# Reading the interface between a minibinder and DinB

The target is the bacterial damage-inducible protein DinB, or possibly one domain of it. Its binding site spans helices, strands and loops, with aromatic and methionine side chains alongside positively charged ones.

Target sequence: MQGDAMTEKEQFLGQLERELPTTMRVLRAYPAAKADLKPHARCKSAKELAWIFVTEQKASEQALDGGIEFGKMPKAPATLPEVIATYEQSSKAFVERIKRTPEVELNKTVKFFVAPKQMGDMRKMDLLWFMLMDSVHHRGQFSVYLRMADGKVPSIYGPSADEPWM

Starting minibinder, 76 residues: MKEFNLSDPEDRELIDLVFKVLEDNDGDVELAMKIIDSAKPSEDARIFLLYALYQLIFGETPDDVKEEYEEYLENQ

Structure prediction before any mutation:
Amino acid sequence: MQGDAMTEKEQFLGQLERELPTTMRVLRAYPAAKADLKPHARCKSAKELAWIFVTEQKASEQALDGGIEFGKMPKAPATLPEVIATYEQSSKAFVERIKRTPEVELNKTVKFFVAPKQMGDMRKMDLLWFMLMDSVHHRGQFSVYLRMADGKVPSIYGPSADEPWM
Amino acid sequence: MKEFNLSDPEDRELIDLVFKVLEDNDGDVELAMKIIDSAKPSEDARIFLLYALYQLIFGETPDDVKEEYEEYLENQ
């Protein structure tokens, strides 16, 4: 019985390894010539939004190291193709970092925002799930950018207008 | 939600400076953190500024973050 059950770490890695290629497909579908597109003046550009996928991974790694340091977040490269290349490299490094992290460490806490403007203690595993869910949220936003840029939206969790299942 | 005590003039001056630095430097969070760390603000001002940087990194623009701060002060 115990030898058959997946650990929480294994469950997370399984989901992460399914989500990373899906996000990569959406990023690769985006026309690089439209990297500066903003749906509204109060929105990030497509390149800026795409960089958040890397930042989520780097923040997760910092949390595994004991604390998130906003002043040490990497700056985005100049172009969307470079952002995508960085995301691919960062994704591989992120998966390997989690694999090397003992389960007991994932149960320890790190300081993060537990409510708007409220800092508190969060399990590192819970922060990893939070950042994965944040990436899915932003991927949904990015799919709208992709549609506005006249790109084709890939099938993600179900059919899309451009990749129907029927 | 907890209310912040941002009444200290030095804290308010720091917050204004950080928002100006972010506006003038394309949202440079590294520079903003260096300024925050060297100024040693009250804990409330520090958490307020950290949350602003979190918002910037994960979805907001400097104008939106500055507007939220100004609205917060008007409602105090």

All structures and binding changes here are computed from predicted interfaces, not measured.

At the start, the binder's third helix lays Y51, Y54 and F58 against target residues including F70, F112, F113 and M131. Acidic side chains on its fourth helix pair with target R42 and K117. Each design mutates the baseline, meaning the best binder so far.

## L53->E/E60->N

Does the L53->E/E60->N design bind more tightly than the starting binder? No, predicted binding is far weaker. In helix 3, L53 only grazes target F70, whereas glutamate packs against it and hydrogen-bonds to the target's G71 backbone. Loop position 60 stays marginal. However, binder M33 leaves target F70 and G71, and binder D28 loses its salt bridge to target K75, losses that may outweigh the new bond.

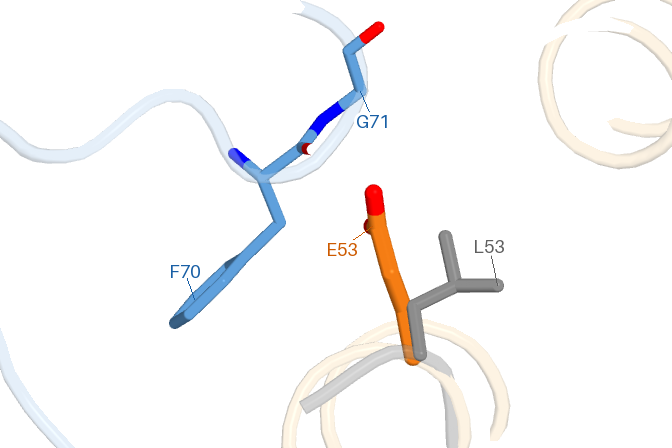
L53->E beside target F70 and G71, with the old side chain gray, the new one orange and target residues blue. The close-ups each come from a single predicted structure, whose polar contacts are dashed; some don't hold up in repeat predictions, and the text doesn't count them.

## V29->S/Y51->W/I57->E

What does V29->S/Y51->W/I57->E do to affinity? It raises predicted affinity, making this the baseline. In helix 2, S29 trades packing on target F70 for a hydrogen bond to its backbone. In helix 3, W51 offers a larger ring to the same target residues, F113, P116 and K117, while position 57 moves from target T55 and F70 to M73. Binder L53 now packs against target F70, and binder E60 hydrogen-bonds to target K44 and H137. No single mutation can take the credit.

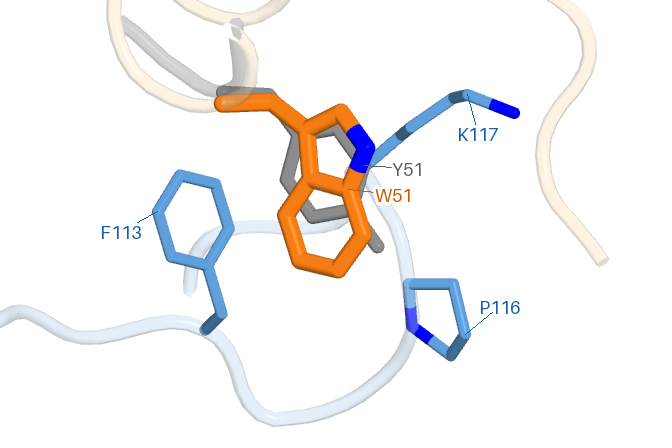
Y51->W with target F113, P116 and K117.

## E30->D/I47->L

Is there any penalty from E30->D/I47->L? Yes, a penalty is predicted. Either acid at position 30, in helix 2, merely brushes target G71. In helix 3, I47 touches target K117 and M119, but leucine keeps only M119, suggesting that side-chain branching matters here.

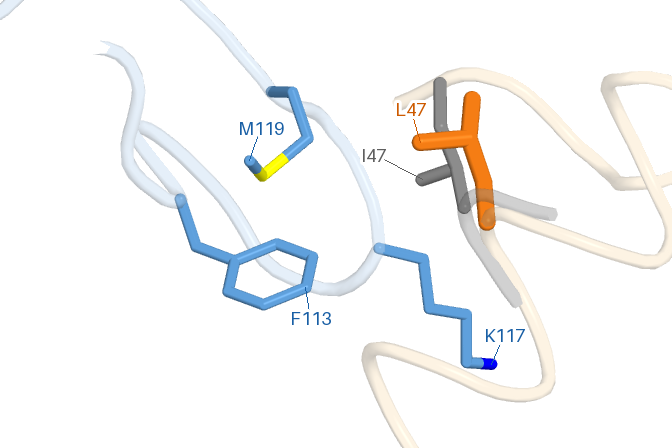
I47->L with target F113, K117 and M119.

## V21->I/E67->D

Does V21->I/E67->D tighten binding? Yes, modelled binding is tighter, and both mutations join the baseline. Position 21, in helix 1, makes no lasting target contact, and the shorter D67 in helix 4 retains the salt bridge to target R42. Elsewhere, binder E60 exchanges its hydrogen bond to target H137 for one to Y145 and settles against target C43 and L49. The benefit may therefore be indirect.

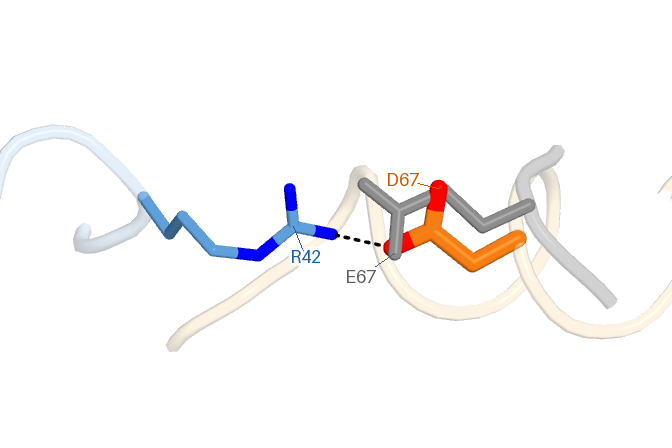
E67->D with target R42.

## E10->K/D24->E/I35->V

What does E10->K/D24->E/I35->V do to affinity? Nothing meaningful is predicted, so the baseline stays. These positions in helices 1 and 2 have no stable contact with the target before or after, which may be why even a charge reversal is tolerated.

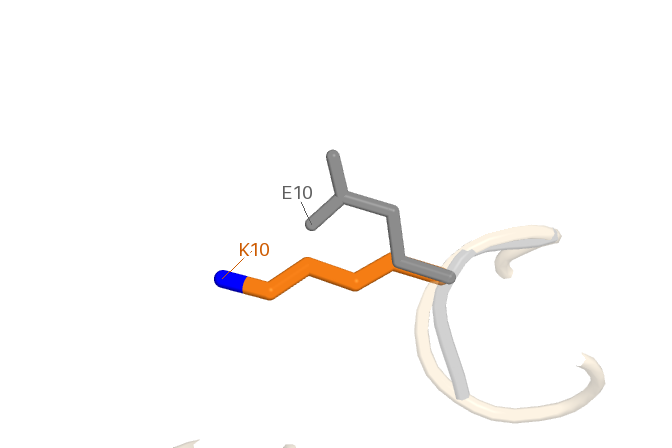
E10->K, with no target residue close enough to draw.

## I47->V/Y54->F/E57->M

Does I47->V/Y54->F/E57->M carry a cost? None is predicted, and no bonus either, so these helix 3 mutations are dropped. V47, branched like isoleucine, keeps target K117 and M119. F54 retains target F70, F112 and F113 and adds F130, suggesting that the tyrosine hydroxyl is dispensable. M57 keeps target M73 and gains F70 but loses a backbone hydrogen bond to K44.

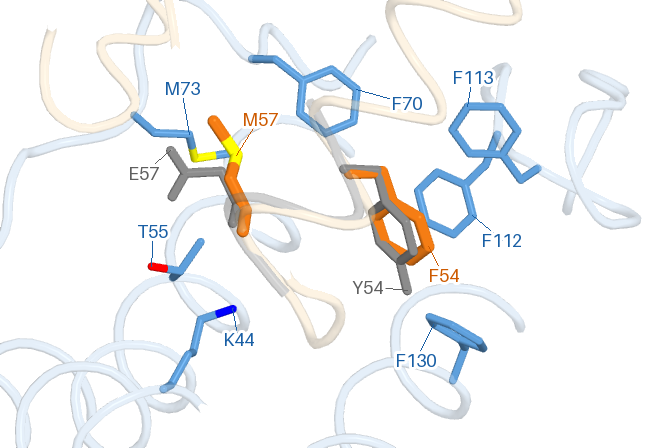
Y54->F/E57->M with target K44, F70, M73, F112, F113 and F130.

## S29->A/I47->D/P62->S

Does S29->A/I47->D/P62->S bind more tightly than the baseline? No, computed binding is weaker. A29 lacks the hydroxyl that bonds to the target's F70 backbone. D47 gains a hydrogen bond to the target's M119 backbone but loses K117. In helix 4, S62 gives up proline's packing against target K44. Any of these losses could contribute.

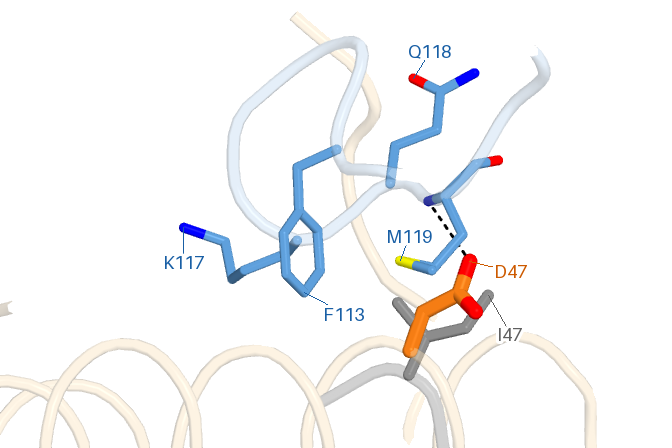
I47->D with target F113, K117, Q118 and M119.

## W51->Y/E57->Y

How does W51->Y/E57->Y affect affinity? Predicted affinity falls sharply. The binder shifts, position 51 loses target F113, P116 and K117, and position 57 exchanges target K44 and M73 for F70. Binder Y54 loses target F70, and binder F58 loses target T55. Since Y51 makes its contacts in the starting binder, the bulky Y57 is a plausible cause, though it is not tested alone.

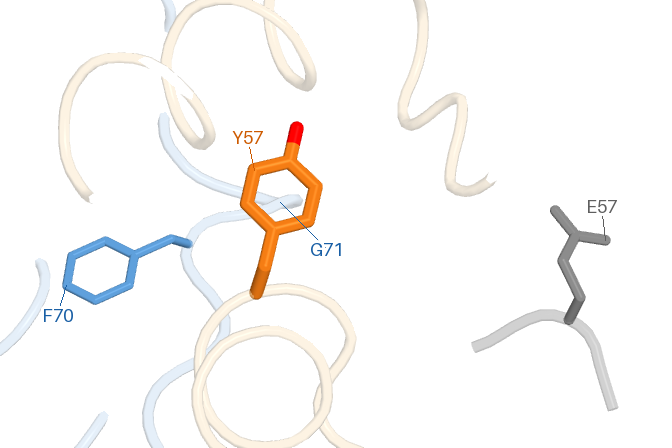
E57->Y with target F70 and G71, the old binder laid onto the new pose.

## D24->E/L31->I

Any penalty from D24->E/L31->I? Neither a penalty nor a gain is predicted, and the baseline stands. These conservative swaps in helices 1 and 2 involve no persistent target contact. Binder Y54 picks up target F130, without evident benefit.

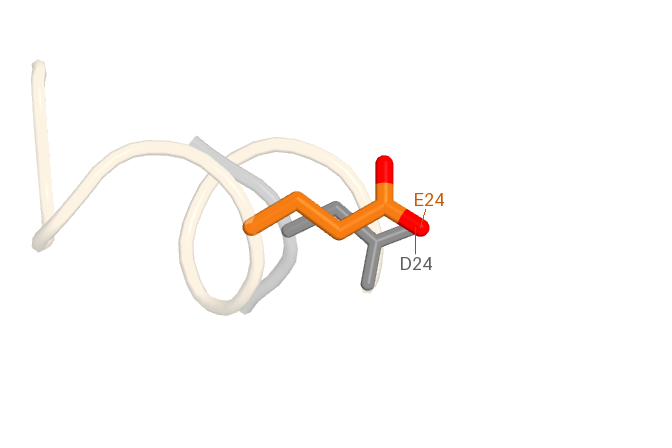
D24->E, with no target residue near enough to show.

## F48->D/E60->N/T61->E

Does F48->D/E60->N/T61->E strengthen binding? No, it is expected to weaken it. In helix 3, D48 loses the ring that rests against target K117. In the following loop, the shorter N60 still hydrogen-bonds to target K44 and Y145, but loses its bond to Q141 and its packing with C43, L49 and Y145. E61 gives up threonine's packing against target R42 and C43. A looser fit may explain the decline.

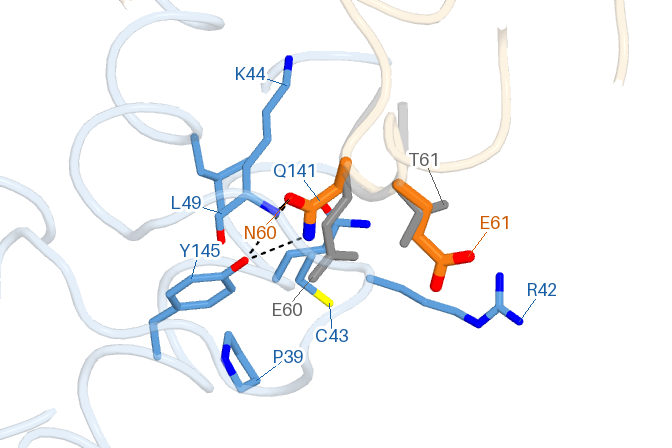
E60->N/T61->E with target R42, C43, K44, L49, Q141 and Y145.

## I47->D/E57->T

What does I47->D/E57->T do to affinity? It lowers the computed affinity. D47 abandons target K117 and M119 and only skims F113. T57 keeps the backbone hydrogen bond to target K44 but no longer reaches M73. Both replacements offer less nonpolar surface, which probably costs packing.

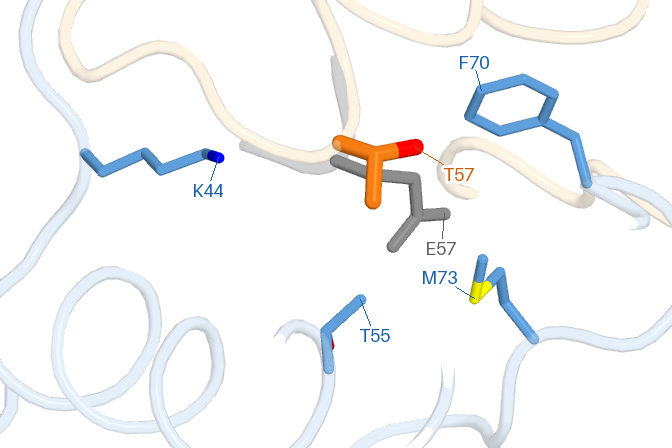
E57->T with target K44, T55, F70 and M73.

## F4->N/P62->L/E68->D

Is there a price for F4->N/P62->L/E68->D? Predicted binding holds steady, so the baseline is unchanged. N4, in the opening loop, nearly loses target K117, and L62 leaves target K44. In helix 4, D68 preserves the salt bridge to target K117, while binder D63 gains one to target R42, perhaps compensating.

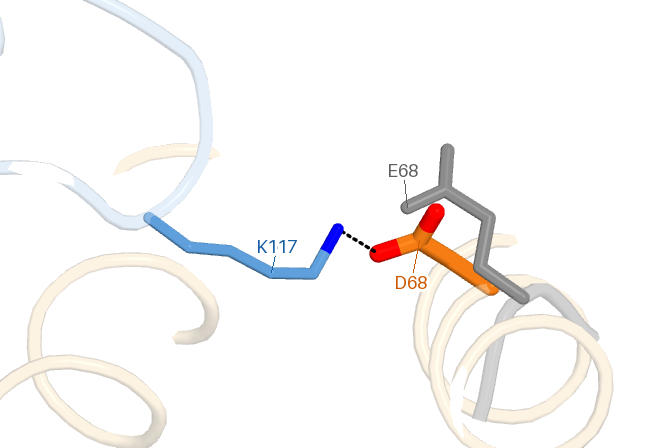
E68->D with target K117.

## M1->K/F48->Y/L53->K

Does M1->K/F48->Y/L53->K give tighter binding? No, modelled binding is much weaker. The terminal K1 just reaches target Q118, while Y48 and K53 keep their respective target partners, K117 and F70. Binder E57 and G59 lose backbone hydrogen bonds to target K44, although binder E60 gains one, and binder I47 loses target K117. A charge beside the target's nonpolar F70 may be costly, as L53->E also suggests.

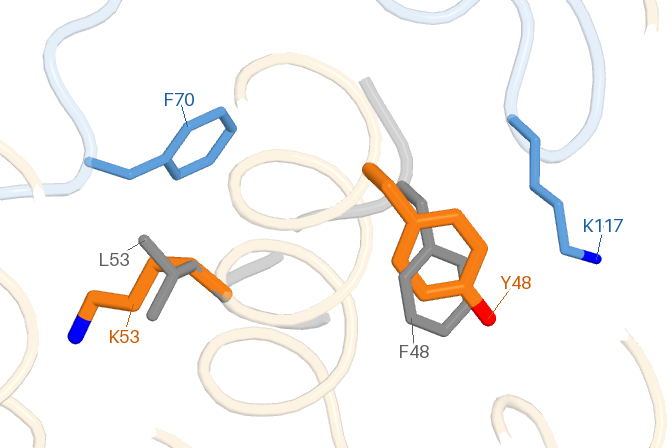
L53->K/F48->Y with target F70 and K117.

## L49->A/L73->I

What happens to affinity with L49->A/L73->I? It drops steeply in the prediction. Neither binder position, in helices 3 and 4 respectively, steadily touches the target, and only binder D63's backbone hydrogen bond to target R42 disappears. The contacts do not explain so large a fall; the binder's internal packing may suffer.

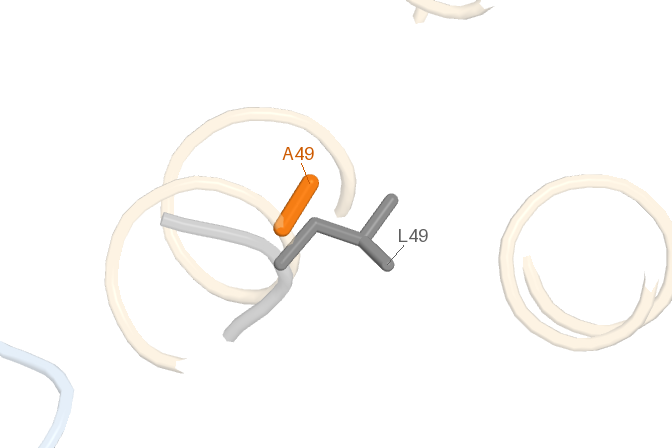
Binder L49->A, with no target residue close enough to draw.

## W51->I/F58->K/E60->V

Any penalty from W51->I/F58->K/E60->V? Yes, a large one is predicted. The binder cannot be placed reliably, so its new contacts are unknown. In the baseline, W51 covers target F113, P116 and K117, F58 nestles among target T55, E56, A59, M73 and M131, and E60 hydrogen-bonds to target Q141 and Y145. Removing both rings and the carboxylate probably strips several anchors at once.

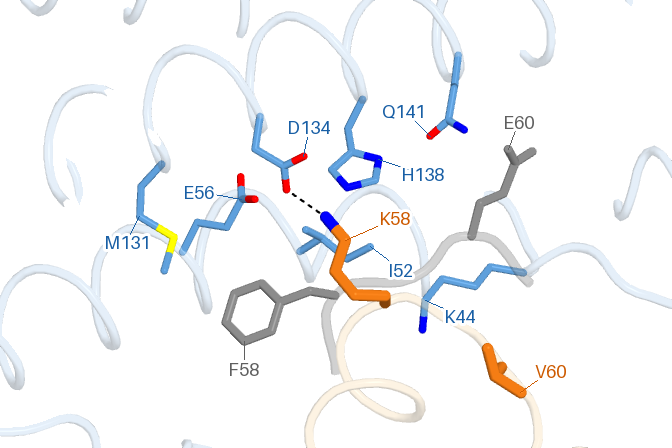
F58->K/E60->V with target K44, E56, M131, H138 and Q141.

## L50->E/T61->D

Does L50->E/T61->D bind more tightly? No, predicted binding is weaker. In helix 3, E50 still touches target F70, but puts a charge where leucine offers hydrocarbon. D61 gains a salt bridge to target R42 while losing C43. Binder E60 also loses target C43 and L49, and binder P62 loses target K44. The added salt bridge apparently cannot offset these changes.

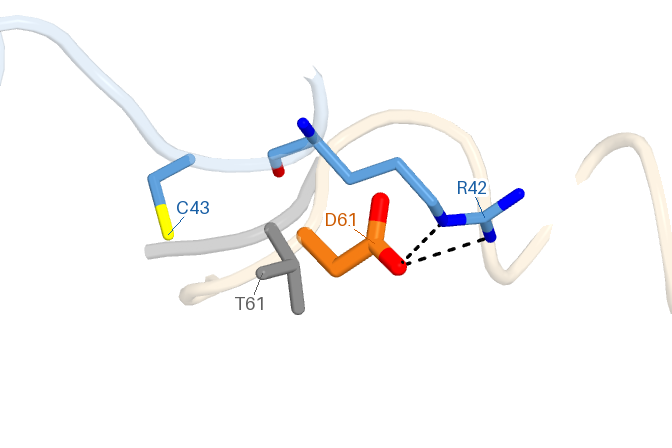
T61->D with target R42 and C43.

## V21->I/V29->S/Y51->W/I57->E/E67->D

Which design is best overall? It carries V21->I/V29->S/Y51->W/I57->E/E67->D, has a confidently modelled interface, and is predicted to bind far better than the start.

Final sequence: MKEFNLSDPEDRELIDLVFKILEDNDGDSELAMKIIDSAKPSEDARIFLLWALYQLEFGETPDDVKDEYEEYLENQ

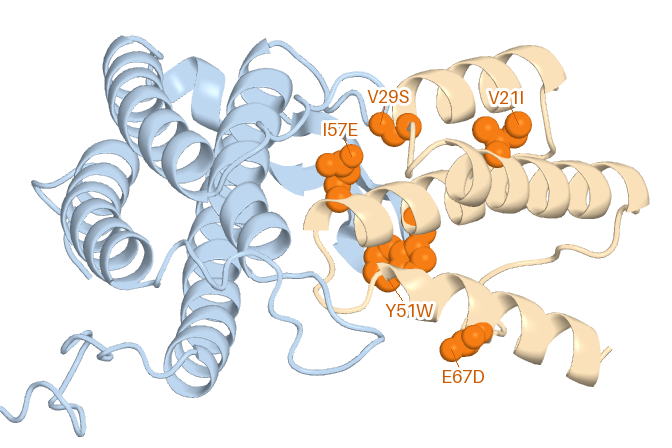
The whole final complex, with the target pale blue, the binder pale orange and side chains that differ from the start as orange spheres.

So what does DinB want from a binder? Because the mutations come in groups, preferences at single positions remain inferences. The predictions favor a largely nonpolar face on helix 3: a beta-branched hydrophobic residue at 47 for target K117 and M119, leucines at 50 and 53 for target F70, and aromatic rings at 48, 51, 54 and 58. Position 57 appears to suit a long, flexible side chain, glutamate or methionine, that reaches target M73.

Around that face, they favor serine at 29 for the target's F70 backbone, glutamate at 60 for target Q141 and Y145, threonine at 61 for target R42 and C43, and acids at 64, 67 and 68 for target R42 and K117. They disfavor designs that put charges at binder positions 47, 48, 50, 53 or 58, place tyrosine at 57, or shrink the binder's own L49.